# Minibinder mutations against a Cytophagales nucleotidyltransferase

The target is a nucleotidyltransferase from Cytophagales.

Target sequence: MAYDDPNHNVFEIFKRNAVEYMVVGGFAVSYYGDYRKSKTASGHELDKPDLDFWYNPSYENYYRLLNALQELGRDVTRYRDDPAPSPKKSVFKYEFDDYTLDVLPIIKASLKFWEAYTRRKVIEQNGIEIPFISLDDLIQDKQAMGRQKDLADIENLKRNNPPQVS

Starting binder, the first reference: SEEAKRVVRLLFRRFLLDAAEAGENNLSDAEFRDFFSGTLRFLRRRGLEITAEEFYRGGETVADEVGAAPPNKEKMLRVLEEWLAENLQ

Backbone model:
């Protein structure tokens, strides 16, 4: 999926502001699974994609995140002026014309951000780096979520990414 | 200043309560550096100053108030002094 408008290029803005994050949720499933890729290839893909970012809930990264959100056009003044921010609990949910964006400090899987971050998969598309949660960590998160559609996503991911056998 | 001490106590309270909720009993040097950096960023925006000892005392006061173990003094002061040497000289 390509975002040609610099004002709507969320991945470029997050990279430019050095935000530590990973793409999770349905967009990550689409990357790894043919089921979601097949729907995107059909011409109906992503009338309005839902983007879920898991961010490093450190104080340093929190302010980098605020800078990125400000560049995306959101008023972050109340967060910058808060003398007692809680990065580990701060959730940001925005609807844009071309996508929705959820930025979360935690996922359902019992994983530490920094450990998952070392396993991340960075993919370059059209000169833009997109950091995805690893396949194994994505499966763990879907297992922890446990909805019927999440279980279906796990089945498709495993089918399309079988373990290597020597 | 008195306002800096007040801000530090508010930030320490949030930090210690969040750590307790996450089940973090031993905070790493990186976690202390991150916390100090965030606190100093806020203070600098307001032109406020605080000494390392005043910062530590804020932590002691808050830990007592919330019923948490106080931060390890030697570890915290070492991390603070290292941070200050890197960023204020």
């Amino acid at each position: 999926m390509a975002y040609d408008d610099p004002n709507h290029n969320v991945f470029e803005i997050f990279k430019r502001n050095a935000v530590e994050y990973m793409v999770v949720g349905g967009f990550a499933v689409s990357y790894y699974g043919d089921y979601r890729k097949s729907k995107t290839a059909s011409g109906h893909e992503l009338d309005k994609p839902d983007l879920d970012f898991w961010y490093n809930p450190s104080y340093e990264n929190y302010y980098r995140l605020l800078n990125a959100l400000q560049e995306l056009g959101r008023d972050v003044t109340r967060y910058r002026d808060d003398p007692a921010p809680s990065p580990k609990k701060s959730v940001f949910k925005y609807e844009f014309d071309d996508y929705t964006l959820d930025v979360l400090p935690i996922i359902k899987a019992s994983l530490k951000f920094w450990e998952a971050y070392t396993r991340r998969k960075v993919i370059e598309q059209n000169g833009i780096e997109i950091p995805f949660i690893s396949l194994d960590d994505l499966i763990q998160d879907k297992q922890a979520m446990g909805r019927q559609k999440d279980l279906a996503d796990i089945e498709n991911l495993k089918r399309n990414n079988p373990p290597q056998v020597s | 200043s008195e306002e800096a001490k007040r801000v530090v106590r508010l930030l320490f309270r949030r930090f210690l309560l969040d750590a307790a909720e996450a089940g973090e009993n031993n905070l790493s040097d990186a976690e202390f550096r991150d916390f100090f950096s965030g606190t100093l960023r806020f203070l600098r925006r307001r032109g406020l100053e605080i000494t390392a000892e005043e910062f530590y005392r804020g932590g002691e006061t808050v830990a007592d108030e919330v019923g948490a173990a106080p931060p390890n003094k030697e570890k915290m002061l070492r991390v603070l002094e290292e941070w200050l040497a890197e960023n204020l000289q």

All structures and outcomes here are computed predictions of the interface, and none has been tested by experiment.

## 1. E21->F

E21->F, in the binder's first helix, is disfavored by the calculation. It replaces a negative charge with an aromatic ring, which generally needs a nonpolar surface to cover. Neither the reference nor the mutant docks convincingly, so no particular contact accounts for the result.

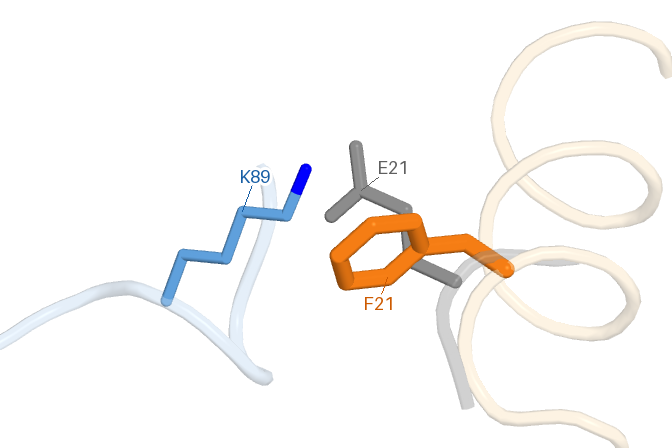
E21->F near target K89, with the old side chain in gray, the new one in orange and target residues in blue. Each close-up shows one of several predicted models, with close polar atoms joined by dashes; the text goes by what most predictions agree on, which may be fewer bonds.

## 2. D34->K

D34->K, in the binder's second helix, is a predicted loss. A short acid becomes a long, flexible base, reversing the charge. The binder's position is uncertain with either residue, leaving the cause open.

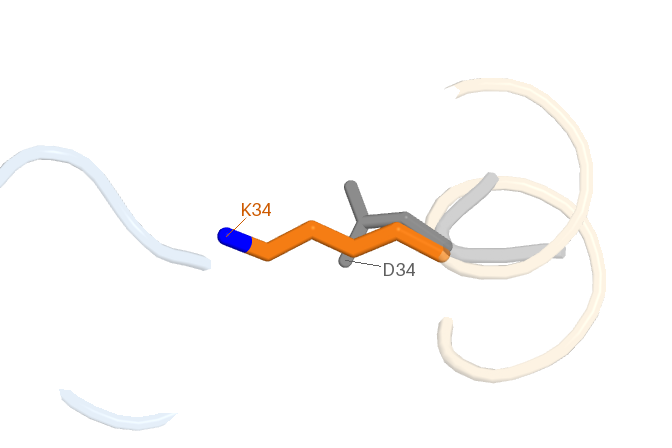
D34->K, with the old binder laid onto the new pose and no target residue close enough to draw.

## 3. D34->I

With D34->I, the design is expected to be a weaker binder. There is still no reliable pose to interpret. Since both a positive and a hydrophobic replacement fall short, something specific to aspartate may matter here.

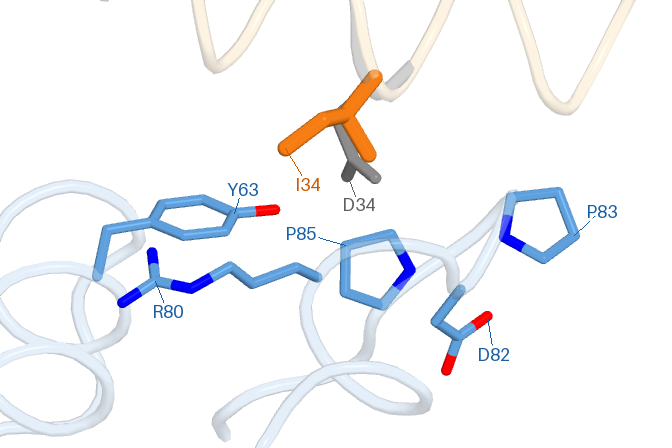
D34->I, with the old binder laid onto the new pose, beside target Y63, R80, D82, P83 and P85.

## 4. D18->H + F35->Y + F42->N

The calculation disfavors D18->H + F35->Y + F42->N. The binder's first helix loses an acid, while in its second helix one ring gains a hydroxyl and another gives way to a small amide. Docking remains unresolved, and the three effects cannot be separated.

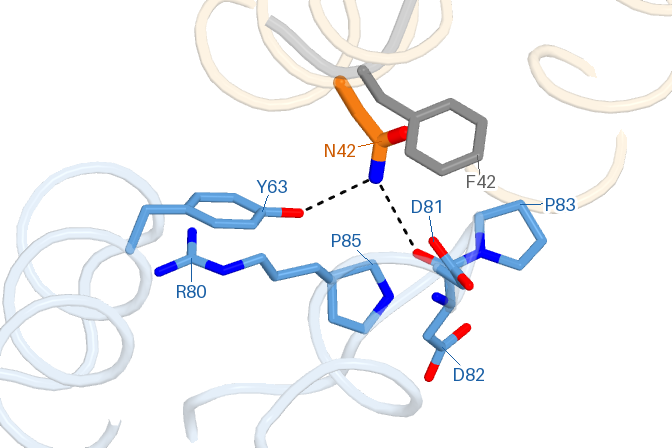
F42->N beside target Y63, R80, D81, D82, P83 and P85.

## 5. D18->Q

D18->Q alone gives a predicted loss. Glutamine keeps this first-helix position polar but is longer and uncharged. The charge may be useful, though no dependable contacts exist to confirm it.

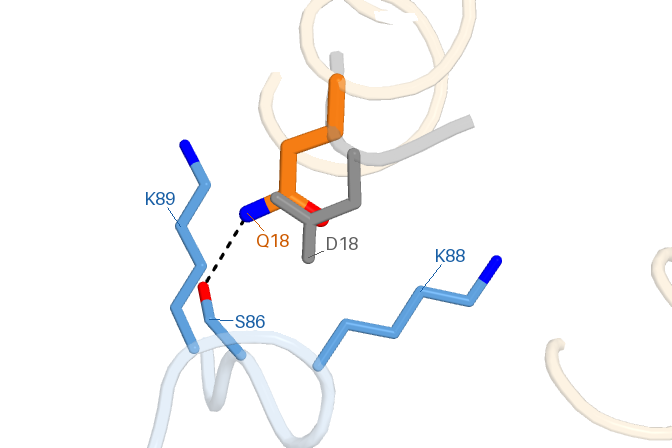
D18->Q near target S86, K88 and K89.

## 6. L10->V

L10->V is expected to weaken binding. Valine has less reach than leucine and is generally less suited to a helix. Either could matter in the binder's first helix, but the uncertain poses cannot tell them apart.

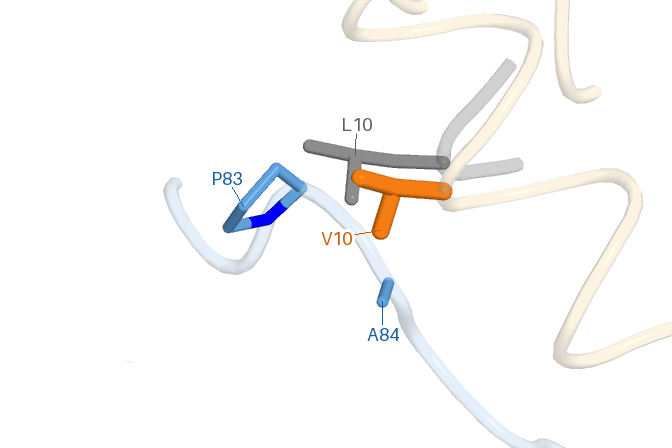
L10->V near target P83 and A84.

## 7. D18->W + R41->M + R46->N

D18->W + R41->M + R46->N is disfavored by the calculation. It puts a bulky ring on the binder's first helix and strips two positive charges from the second. No credible interface emerges to single out a cause.

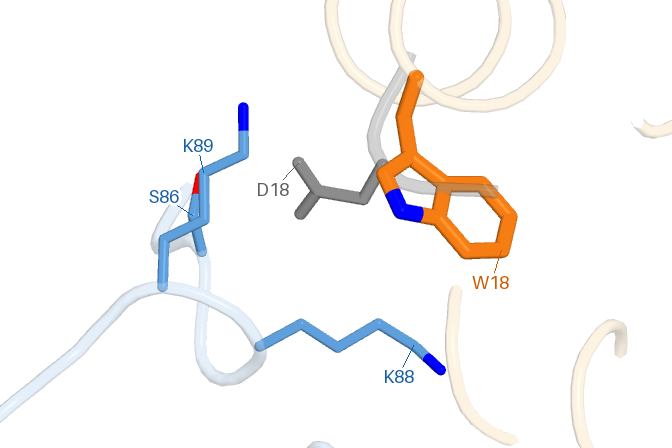
D18->W near target S86, K88 and K89.

## 8. R14->K + D18->E + E21->A

A predicted loss follows from R14->K + D18->E + E21->A, all in the binder's first helix. The first two mutations preserve charge while altering shape, and the third removes an acid. With the binder still poorly placed, any of them could be responsible.

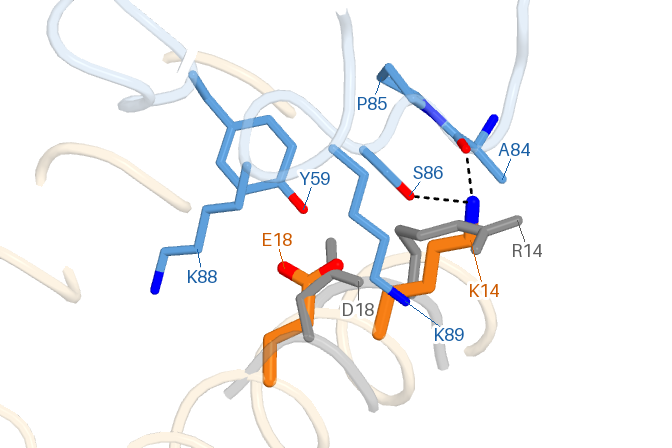
R14->K and D18->E beside target Y59, A84, P85, S86, K88 and K89.

## 9. R14->V

R14->V leaves the prediction essentially unchanged, and the reference stays. Swapping a long cation for a small hydrophobe is a big chemical change, so arginine seems to offer no net advantage at this first-helix position. Neither version has a settled pose.

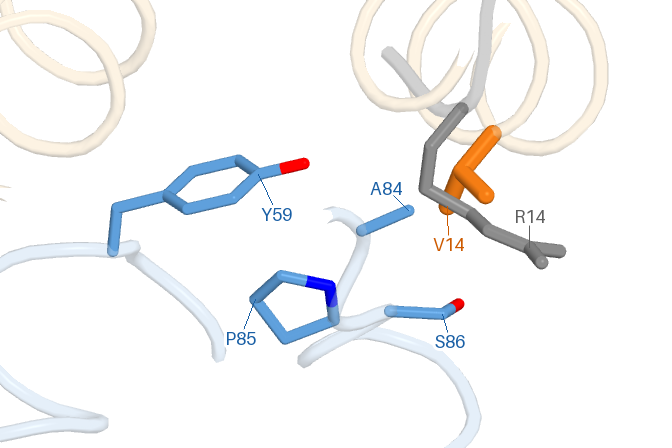
R14->V beside target Y59, A84, P85 and S86.

## 10. D18->E + D34->W + F42->N

D18->E + D34->W + F42->N is expected to make a weaker binder. The first-helix acid grows longer, while the second helix gains a ring at position 34 and loses one at 42. The docking is too uncertain to explain the outcome.

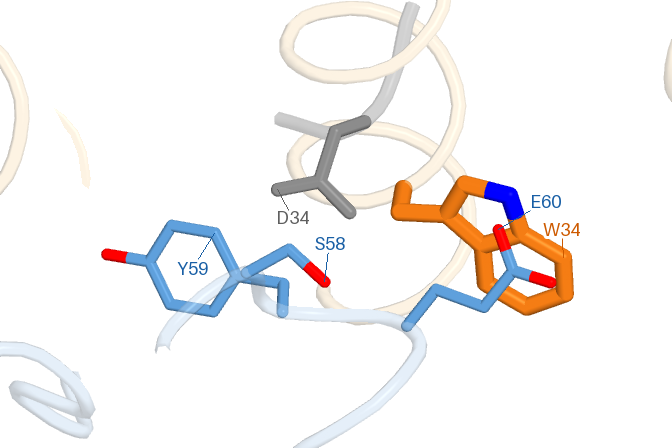
D34->W near target S58, Y59 and E60.

## 11. F42->R

On its own, F42->R is a predicted loss. Arginine and the asparagine tried earlier both replace a nonpolar ring in the binder's second helix with a polar group. The ring may be needed for packing, although these poses cannot show against what.

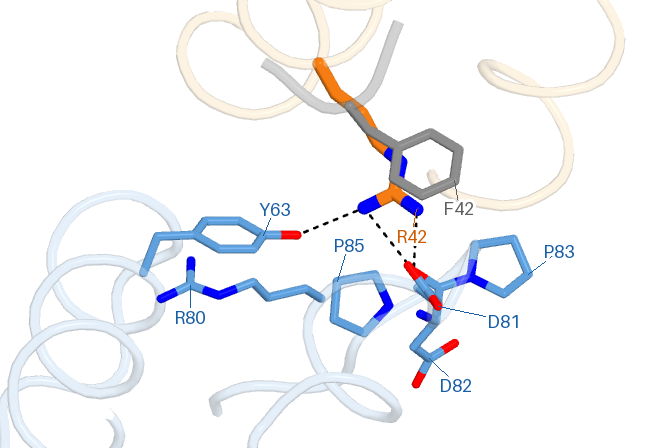
F42->R beside target Y63, R80, D81, D82, P83 and P85.

## 12. D18->K + D34->L + R45->Y

The calculation goes against D18->K + D34->L + R45->Y. Binder position 18 reverses charge, and two charged residues in the second helix become more hydrophobic. The result echoes the single mutations at 18 and 34, but again comes without usable contacts.

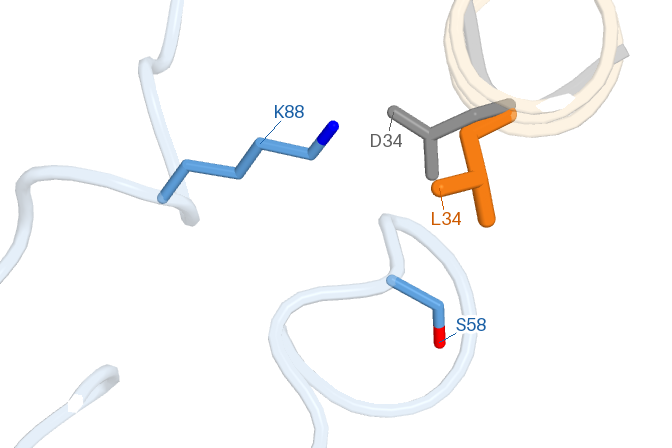
D34->L, with the old binder laid onto the new pose, near target S58 and K88.

## 13. S37->W

S37->W is expected to bind more weakly. It replaces a small hydroxyl side chain in the binder's second helix with the largest aromatic one. The added bulk brings no well-defined pose, and the reason for the loss is unclear.

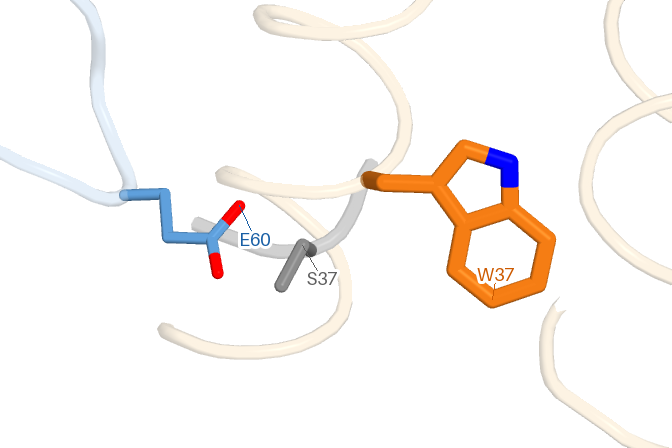
S37->W near target E60.

## 14. P71->E

P71->E is a large predicted gain and becomes the reference. The binder now has a defined pose, yet E71, in its fourth helix, makes no lasting contact with the target, so direct contacts do not explain the gain.

Replacing proline frees the backbone and restores its amide hydrogen, while glutamate adds a negative charge. A plausible inference is that this alters the binder's fold or overall charge in a way that helps other residues engage.

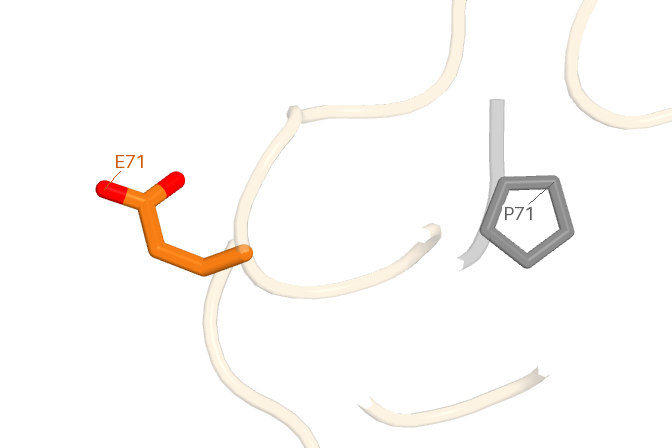
P71->E, with the old binder laid onto the new pose and no target residue close enough to draw.

## 15. R46->N

R46->N, made on the new reference, is disfavored by the calculation. R46, in the binder's second helix, grazes target D81, whereas N46 has no persistent partner on the target. Asparagine probably lacks the reach and positive charge that make even a light contact with this acid useful.

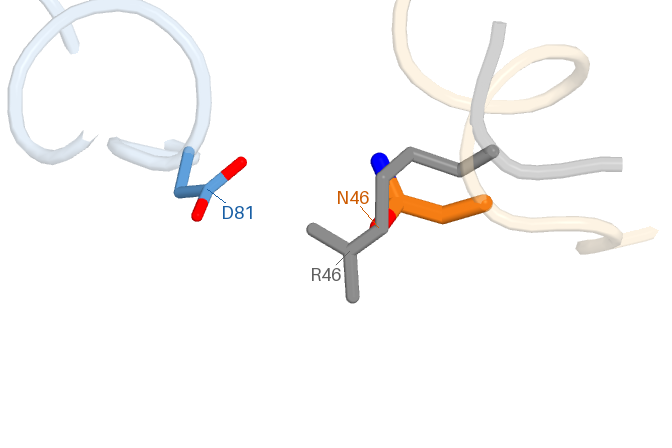
R46->N near target D81.

## 16. L10->D + F15->W + D34->T

L10->D + F15->W + D34->T produces a large predicted loss, and the defined pose disappears. In the reference, the binder's first helix rests L10 against target P83 and F15 against target Y59. Binder D34 lies against target S58 and Y59 and hydrogen-bonds to the backbone of Y59 and E60, despite the nearby negative charge of E60.

Each mutation could do harm. Aspartate puts a charge against a nonpolar proline ring, tryptophan may crowd the tyrosine, and threonine cannot reproduce a carboxylate's hydrogen bonding. Their individual shares are unknown.

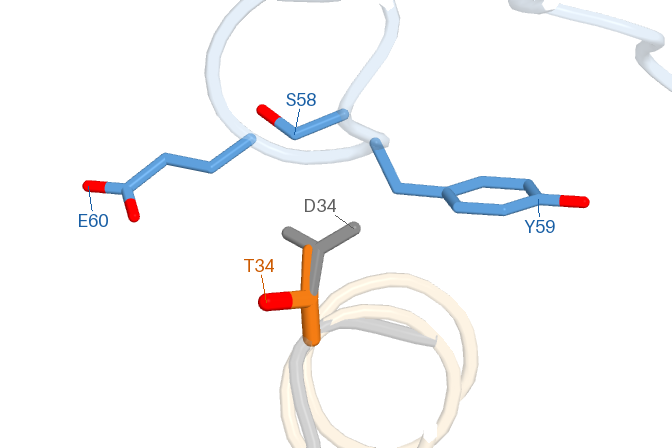
D34->T, with the variant laid onto the earlier design's pose, beside target S58, Y59 and E60.

## 17. D34->E + F35->I + R46->F

D34->E + F35->I + R46->F is expected to be a much weaker binder, and it too has no reliable pose. All three sites lie in the binder's second helix. Glutamate keeps the charge of D34, but its extra length may misalign the hydrogen bonds to the target backbone. Isoleucine removes the F35 ring that sits against target Y59, and phenylalanine at 46 offers target D81 no complementary charge. These are possible causes, and the trial isolates none.

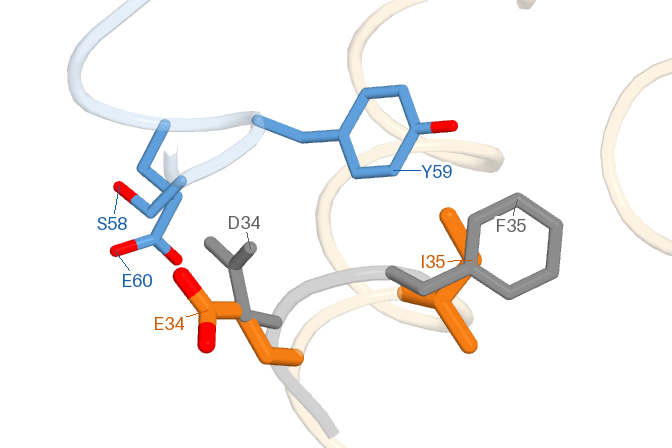
D34->E and F35->I beside target S58, Y59 and E60.

## 18. V7->I + L11->A + R14->Q

V7->I + L11->A + R14->Q is strongly favored by the calculation and becomes the reference, retaining P71->E. All three mutations are in the binder's first helix, facing a proline-containing target loop. V7 only brushes target P83, while the larger I7 packs against it. L11 lies against target P83 and P85, whereas A11 just grazes P83 and A84. Q14 keeps the contact R14 has with target A84, adds S86, and removes a positive charge close to target K89.

Elsewhere, binder R46 now forms a salt bridge with target D81, while binder L10 loses its packing on P83 and binder E31 loses its salt bridge with target K88. The binder appears to reseat, perhaps helped by less bulk at 11 and less repulsion at 14. Removing arginine alone made little difference in trial 9, though on an earlier reference, so the credit belongs to the combination.

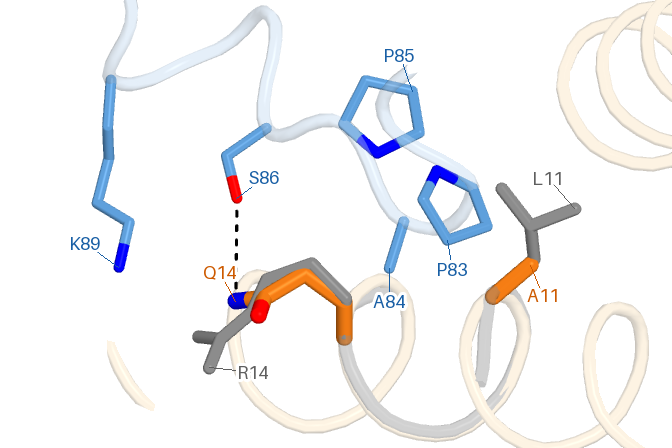
R14->Q and L11->A beside target P83, A84, P85, S86 and K89.

## The resulting design

The best design carries V7->I + L11->A + R14->Q + P71->E. It has a confidently modelled interface and is expected to be a much stronger binder than the start.

Final sequence: SEEAKRIVRLAFRQFLLDAAEAGENNLSDAEFRDFFSGTLRFLRRRGLEITAEEFYRGGETVADEVGAAPENKEKMLRVLEEWLAENLQ

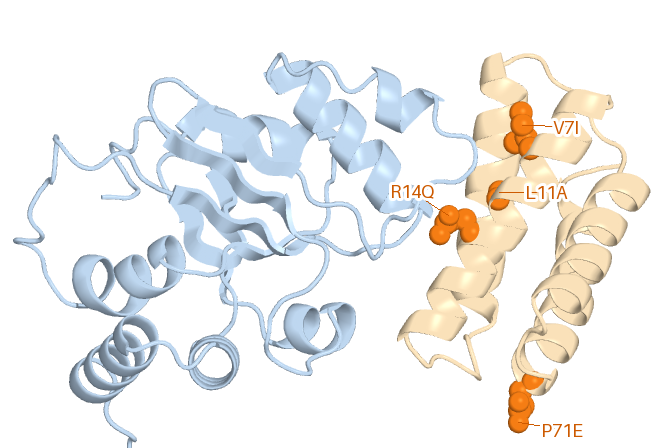
The whole final complex, with the target in pale blue, the binder in pale orange and side chains that differ from the start as orange spheres.

## What this target wants from a binder

The predictions favor nonpolar packing at two target sites. Around P83, binder I7 meets the proline and F42 covers D81 through P83. At target Y59, binder F15 and F35 supply aromatic rings. Beside them, binder D34 hydrogen-bonds to the backbone of target Y59 and E60, and every variant replacing this short acid is disfavored.

Complementary charges surround this packing. Binder D18 and E21 form salt bridges with target K89, and D18 also hydrogen-bonds to target S86. Binder E24, in a loop, pairs with target K88, while the long, positive R46 reaches target D81. Along target P83 to S86, the favored combination pairs I7 with a small A11 and a neutral Q14. Away from the contacts, glutamate is favored over proline at binder position 71.

The calculations argue against removing the binder's acids at 18, 21 and 34, putting a polar residue at 42, shortening 46 to asparagine, or adding tryptophan at 37. Apart from position 46, the single-mutation evidence for these cautions comes from designs without a reliable pose, so it shows a predicted preference more firmly than its cause.